Engineer: The site on this bacterial aminopeptidase is largely helical and mixes aromatic side chains with acidic and basic ones. How can an antibody cover the greasy parts while satisfying the charges beside them?

Target: MSSHCAYSFADLYRAAYGGEPTREQLQELYALAQEQRNAVVREWVKRAGWETVDVRGTDGEVYASFGPKGSAACA

Starting heavy and light variable domains: VH: EVQLVESGAEVVKPGASVKMSCKASGYTFTGSYMHWIKQTPGQGLEWIGAIDPYDGKTSYTQKFKVKATLTSDKSSSTAYMQLSSLTSEDSAVYFCARRKILNPGGLDYWGQGTSVTVSS VL: DIVMTQSPASLTVSLGQRATISCRASKSLSDEDLSYLHWYQQRPGQPPKLLIYLASFLASGVPARFNGSGSGTDFTLNIHPVEEEDAATYYCQHGYESPYTFGSGTKLEIK

Predicted complex (target, then binder):
């Protein structure tokens, strides 16, 4: 099991769907409006059995992150 | 070009079963959920159910859980719907339509429809 | 199941005027900043065609005279100016939770 603290959209896709995303699929995901992309991510997180959490960076900004349940402390 | 091509019209007797197909092309089949919709004259559109492109899990409107069975074959990029124990109330046009896994939006491509006529 | 109520059942509009079609859901369709409400156009003898998704986003190739608005439980499709090719039946559908039910449809006629 990976203990990686940063997970890519490709990692999430693999967990949710069990296959490799194409480059075109990832490019399409990045091209969505932010609110649409957030909705896709929430659906995939739910399907994968993962979780999301807001993380405050050292710059004071709040970032969304996602990962397997129990990985939020790494974000 | 994305296309969904449905199988041809069916004329069947009450009590029979029919299995129709929806062949997808122009996109990666596992990149979209496949939905099935019934349309009867004067009744509008009824959502039947959908099939998950990767694991084949299905969801149905309760009314159709016993009536309809959704399956798919990734190797042929084809989704199927079987209707069982047909009655005259099943006479309708049946559409397949896709929703991309990359878009939480609506059904962006539809098949041309399969007409089913149940006659005694 | 979420019940989708469309009104009116039919309307007749003069060429160049505004058509307004209403859709109401029995449960809020909104989550975060999105409303999971979609509009379809169906011309006679054709399959439905996606017009608007997520309440207000135009589908590819749909002209700007189509406009969707609303949130929560109340949604509107506006067509302005109405053109001859808009004679069709319009359906709303929610994408919030299974089963993804449709409204009963609104038939638009152009006089």
């Amino acid at each position: 099991m990976s203990s990686h603290c940063a997970y890519s959209f490709a990692d999430l896709y693999r967990a949710a769907y069990g296959g490799e995303p194409t480059r075109e699929q990832l490019q399409e995901l990045y091209a969505l409006a932010q609110e649409q992309r957030n909705a896709v991510v929430r659906e995939w997180v739910k399907r994968a059995g993962w979780e999301t959490v807001d993380v405050r960076g050292t710059d004071g900004e709040v970032y969304a992150s996602f990962g397997p349940k129990g990985s939020a402390a790494c974000a | 070009e994305v296309q969904l091509v449905e199988s041809g019209a069916e004329v069947v007797k009450p009590g029979a079963s029919v299995k129709m197909s929806c062949k997808a092309s122009g996109y990666t089949f596992t990149g979209s959920y496949m939905h099935w919709i019934k349309q009867t004259p004067g009744q509008g559109l009824e959502w039947i159910g959908a099939i998950d492109p990767y694991d084949g899990k299905t969801s149905y409107t309760q009314k159709f859980k016993v009536k309809a069975t959704l399956t798919s074959d990734k190797s042929s990029s084809t989704a199927y719907m079987q209707l069982s124990s047909l009655t005259s109330e099943d006479s309708a046009v049946y559409f397949c339509a896709r929703r991309k896994i990359l878009n939480p939006g609506g059904l962006d491509y539809w098949g041309q429809g399969t007409s089913v006529t149940v006659s005694s | 199941d979420i019940v989708m109520t469309q009104s009116p059942a039919s309307l007749t509009v003069s060429l160049g005027q505004r058509a307004t079609i209403s859709c109401r859901a029995s449960k809020s369709l909104s989550d975060e900043d999105l409303s999971y409400l979609h509009w379809y156009q169906q011309r006679p003898g054709q399959p439905p065609k996606l017009l608007i998704y997520l309440a207000s986003f135009l589908a590819s190739g749909v002209p700007a005279r189509f406009n969707g608005s609303g949130s929560g439980t109340d949604f509107t499709l506006n067509i302005h100016p109405v053109e001859e090719e808009d004679a069709a039946t319009y359906y709303c559908q929610h994408g919030y939770e299974s089963p993804y039910t449709f409204g009963s449809g609104t038939k638009l006629e152009i006089k």

Analyst: That depends on each side chain's surroundings. The structures and binding effects here are presumably sensible estimates, but all are predicted and none is measured. Numbering runs sequentially along each chain.

Engineer: What does histidine in place of light Glu32 do?

Analyst: The modelled interface improves, and this variant becomes the parent, the design to beat. Both side chains lie against target Arg42, so the contacts leave the gain unexplained.

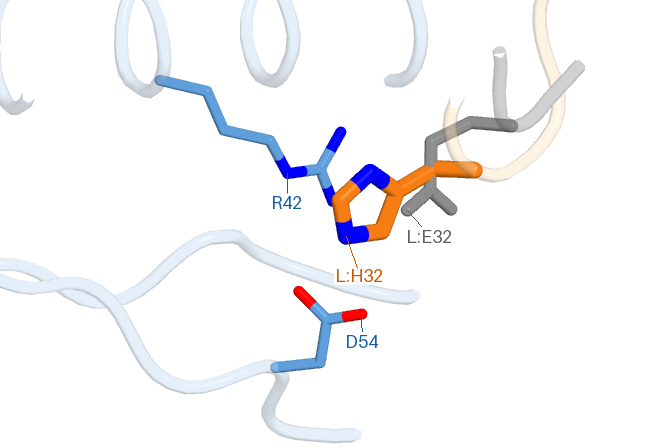
Histidine in place of light Glu32 near target Arg42 and Asp54, with the old side chain gray, the new one orange and target residues blue. Each close-up shows one of several predicted models, with close polar atoms joined by dashes; the text counts only contacts that most of the models share.

Engineer: And asparagine in place of heavy Lys100?

Analyst: It performs about level in silico, so the parent stays. A salt bridge to target Glu28 becomes a hydrogen bond, suggesting that a neutral polar partner suffices. Meanwhile, heavy Ile101 gains packing on target Trp44, and heavy Tyr54 loses its hydrogen bond to target Tyr13.

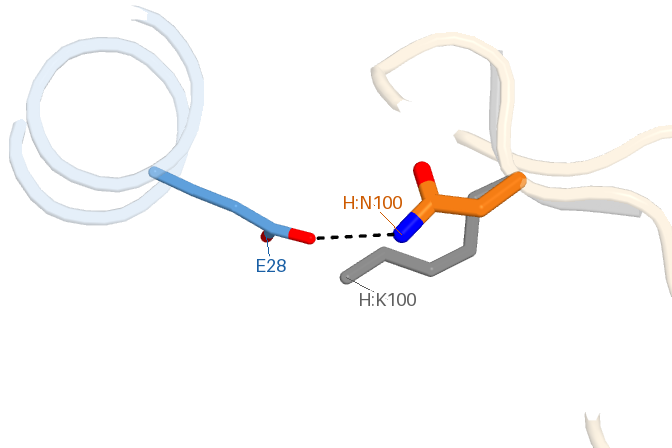
Asparagine in place of heavy Lys100, with target Glu28.

Engineer: What about serine in place of heavy Arg99?

Analyst: The modelled interface deteriorates sharply, and the mutation is dropped. Arginine forms a salt bridge with target Glu43, whereas the serine variant has no reliable docking position. Serine probably lacks the reach and charge needed here.

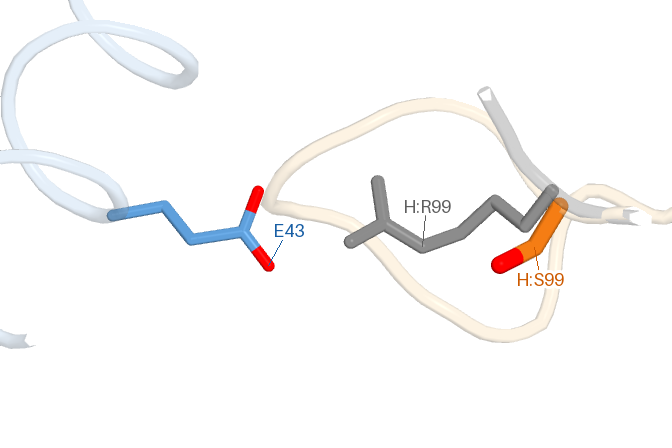
Serine in place of heavy Arg99, overlaid on the parent's pose, with target Glu43.

Engineer: How does tryptophan in place of heavy Ile101 fare?

Analyst: It underperforms badly in silico and is discarded. Isoleucine nestles against target Tyr13 and Tyr17 while its backbone hydrogen-bonds to Trp44. With tryptophan, the placement becomes uncertain, perhaps because its rigid double ring cannot fit among those aromatics.

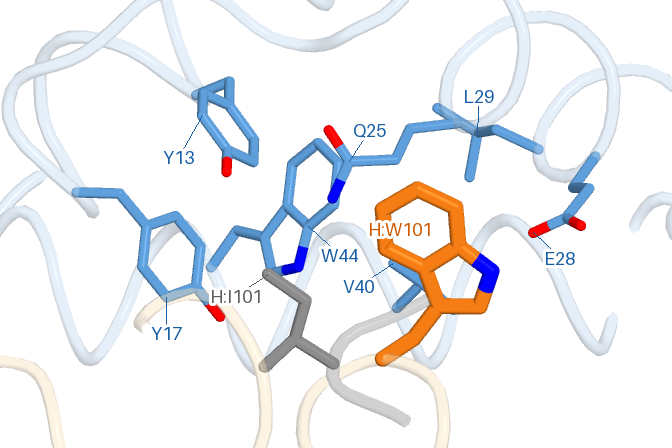
Tryptophan in place of heavy Ile101, with target Tyr13, Tyr17 and Trp44.

Engineer: Suppose we take serine in place of light Tyr36?

Analyst: The modelled interface deteriorates, so tyrosine stays. It only grazes target Ala39, and serine makes no lasting contact. So small a loss hardly explains the result, though the ring may support neighboring loops.

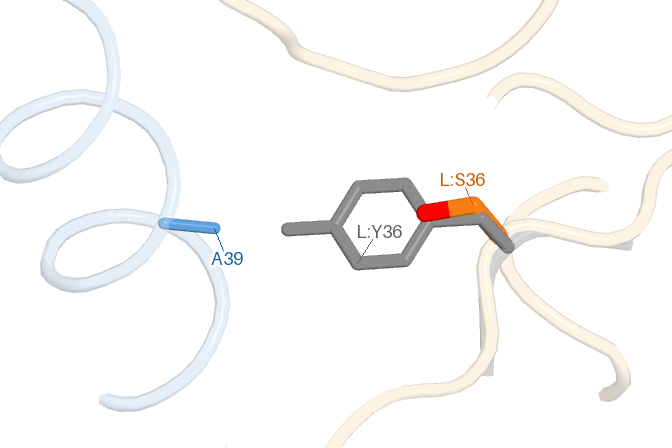
Serine in place of light Tyr36, with target Ala39.

Engineer: The next trial combines glutamate in place of heavy Tyr33, leucine in place of heavy Arg99 and valine in place of heavy Ile101. What happens?

Analyst: The combination underperforms severely in silico and is set aside. The original residues hydrogen-bond to target Tyr17, pair with Glu43 and pack among the aromatics, respectively. The variant finds no dependable arrangement. Losing arginine might suffice, given the serine result, but the effects cannot be separated.

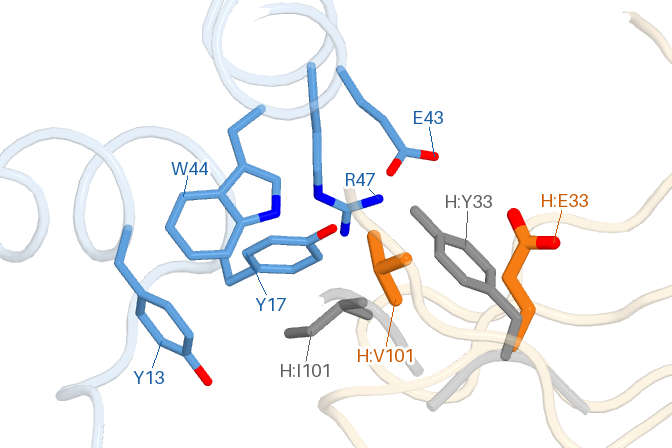
Valine in place of heavy Ile101 and glutamate in place of heavy Tyr33, overlaid on the parent's pose, with target Tyr17, Glu43 and Trp44.

Engineer: And phenylalanine in place of heavy Leu102?

Analyst: The modelled interface improves greatly, making this the new parent. Leucine touches target Gln25, Glu28, Leu29 and Trp44. Phenylalanine keeps Gln25 and Trp44 but trades the others for Tyr13 and Pro21, so a flat ring seems to suit this ring-lined patch. Nearby, heavy Ile101 shifts its packing from target Tyr13 to Trp44, and heavy Tyr33 settles against target Tyr17.

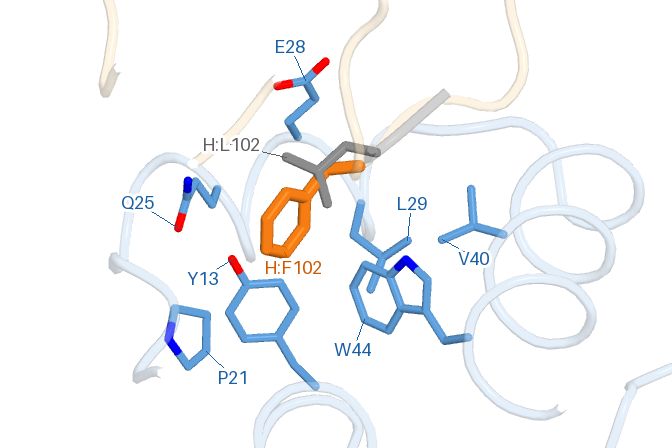
Phenylalanine in place of heavy Leu102, with target Tyr13, Pro21, Gln25 and Trp44.

Engineer: What comes of glycine in place of heavy Tyr54?

Analyst: The modelled interface holds roughly steady, and the parent is retained. Tyrosine hydrogen-bonds to target Tyr13 and rests against Tyr13, Tyr17 and Gly19. Glycine keeps none of this, so those contacts apparently contribute little on balance.

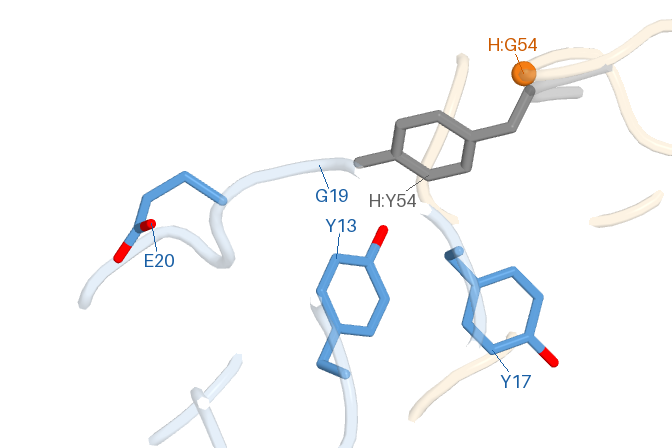
Glycine in place of heavy Tyr54, with target Tyr13, Tyr17 and Gly19.

Engineer: How about leucine in place of heavy Pro104, tyrosine in place of light Leu34 and tryptophan in place of light Tyr36?

Analyst: Together they underperform by a wide margin in silico, and none is kept. In the parent, proline sits against target Leu32, Gln36, Ala39 and Val40, leucine meets Glu35, and tyrosine brushes Ala39. The variant cannot be placed with confidence. All the replacements are larger, so crowding is plausible.

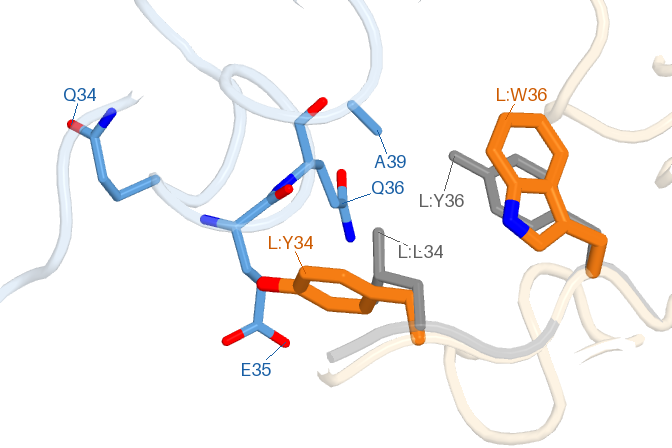
Tyrosine in place of light Leu34 and tryptophan in place of light Tyr36, overlaid on the parent's pose, with target Glu35, Gln36 and Ala39.

Engineer: What of asparagine in place of heavy Tyr33, arginine in place of heavy Ile101 and valine in place of light Leu34?

Analyst: The modelled interface deteriorates, leaving the parent unchanged. Asparagine gives up tyrosine's hold on target Tyr17. Flexible arginine keeps the backbone bond to target Trp44 but no longer packs there, and it hydrogen-bonds to Tyr13 as heavy Tyr54 lets go. Valine adds target Ala39 to the Glu35 contact. No single mutation can be blamed.

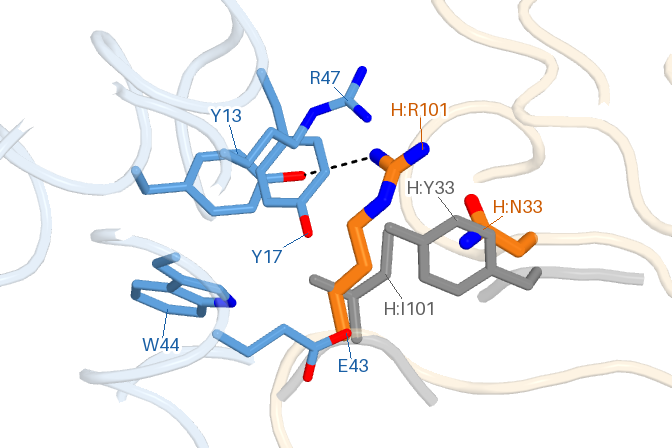
Arginine in place of heavy Ile101 and asparagine in place of heavy Tyr33, with target Tyr13, Tyr17 and Trp44.

Engineer: And methionine in place of heavy Phe102, isoleucine in place of light Leu34 and phenylalanine in place of light Tyr36?

Analyst: This set underperforms in silico and is not carried forward. Methionine retains target Tyr13, Gln25 and Trp44 but misses Pro21, while the light replacements preserve their predecessors' contacts. Losing the ring at heavy position 102 is a likely cause, though this trial does not isolate it.

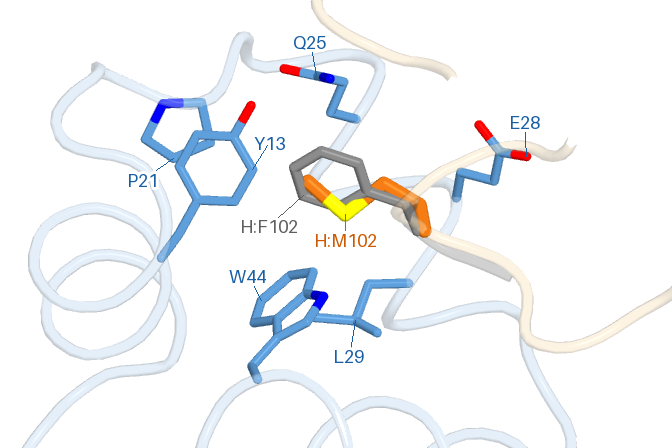
Methionine in place of heavy Phe102, with target Tyr13, Pro21, Gln25 and Trp44.

Engineer: What follows from asparagine in place of heavy Lys100, isoleucine in place of light Leu34 and asparagine in place of light Tyr53?

Analyst: The variant outperforms the parent in silico and replaces it. Heavy Asn100 again swaps the salt bridge to target Glu28 for a hydrogen bond, and isoleucine still meets target Glu35. At light position 53, in the framework, contact with target Gln36 disappears, while light Leu54 picks it up. These shifts offer no clear explanation, and the credit belongs to the set.

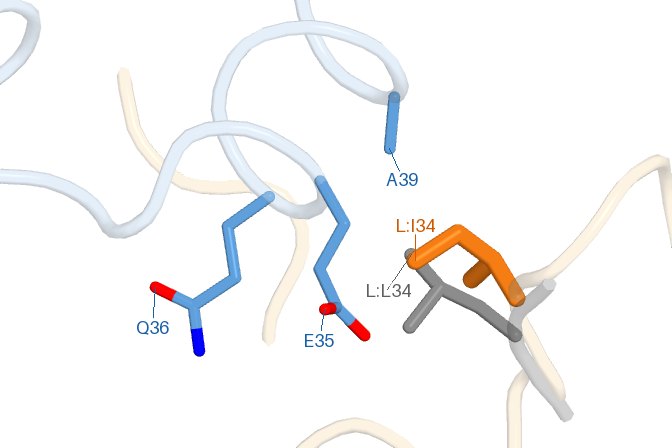
Isoleucine in place of light Leu34, with target Glu35, Gln36 and Ala39.

Engineer: What does leucine in place of heavy Pro104 do alone?

Analyst: The modelled interface deteriorates steeply, so proline remains. Leucine keeps target Ala39 and Val40 but exchanges Gln36 for Glu43. Heavy Asn103 gains contacts, yet heavy Tyr33 loses its hydrogen bond to target Tyr17, and heavy Ile101 its packing on target Trp44. Proline's compact, rigid ring probably keeps this third heavy loop in shape.

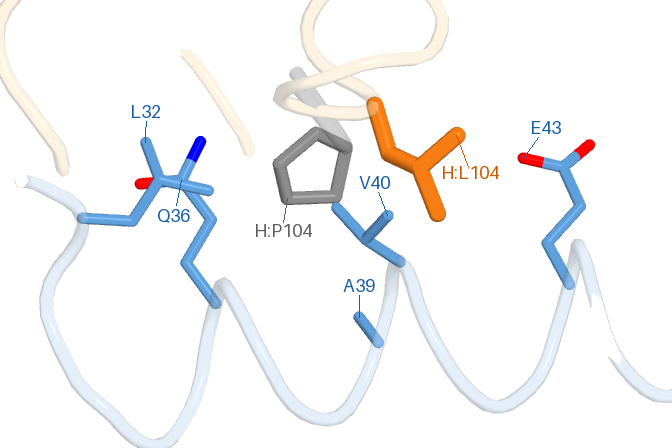
Leucine in place of heavy Pro104, with target Gln36, Ala39, Val40 and Glu43.

Engineer: And asparagine in place of heavy Thr28?

Analyst: Performance in silico is essentially unchanged, and the parent stands. Either residue merely skims target Thr22 and Gln25, as fits a position on the rim.

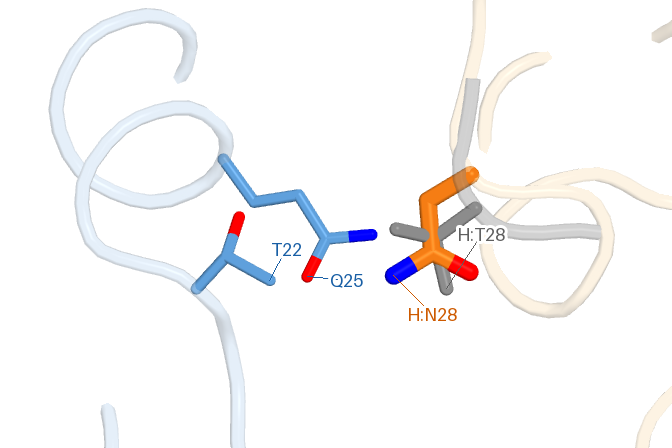
Asparagine in place of heavy Thr28, with target Thr22 and Gln25.

Engineer: What about serine in place of heavy Tyr33?

Analyst: It underperforms in silico and is left out. The hydrogen bond to target Tyr17 disappears, presumably because serine is too short to reach. Added packing by heavy Asp52 and Tyr54 does not appear to compensate.

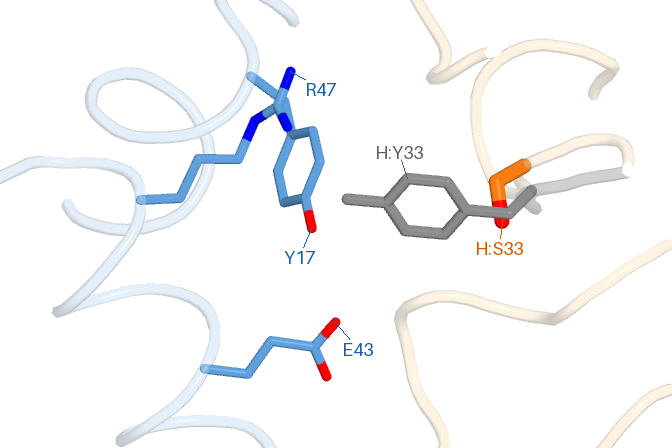
Serine in place of heavy Tyr33, with target Tyr17, Glu43 and Arg47.

Engineer: Which design comes out best overall?

Analyst: The one with heavy Asn100 and Phe102 and light His32, Ile34 and Asn53. It far outperforms the start in silico, with a confidently predicted interface.

Final sequences: VH: EVQLVESGAEVVKPGASVKMSCKASGYTFTGSYMHWIKQTPGQGLEWIGAIDPYDGKTSYTQKFKVKATLTSDKSSSTAYMQLSSLTSEDSAVYFCARRNIFNPGGLDYWGQGTSVTVSS VL: DIVMTQSPASLTVSLGQRATISCRASKSLSDHDISYLHWYQQRPGQPPKLLINLASFLASGVPARFNGSGSGTDFTLNIHPVEEEDAATYYCQHGYESPYTFGSGTKLEIK

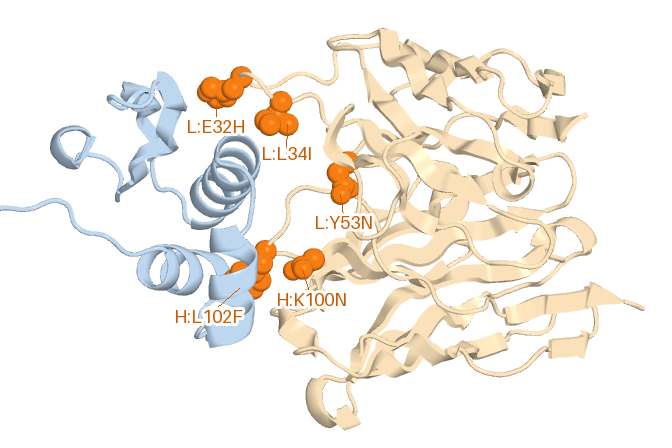
The final complex, with the target pale blue, the binder pale orange and side chains that differ from the start as orange spheres.

Engineer: So what does this target want?

Analyst: The predictions favor a core built on the third heavy loop: Arg99 pairing with target Glu43, moderately sized, hydrophobic Ile101 against target Tyr17 and Trp44, aromatic Phe102 by target Tyr13 and Pro21, and compact Pro104 against target Ala39 and Val40. Heavy Tyr33 supplies a far-reaching hydrogen bond, and heavy position 100 accepts lysine or asparagine. Heavy Asp52 and Asp55 pair with target Arg47, though neither is varied. On the light chain, histidine is preferred to glutamate at 32, and tyrosine to serine at 36, while heavy positions 28 and 54 look tolerant.

The changes to avoid, by these predictions, are removing the charge at heavy 99, putting a bulky rigid ring at heavy 101, swapping heavy Pro104 for leucine and shortening heavy Tyr33.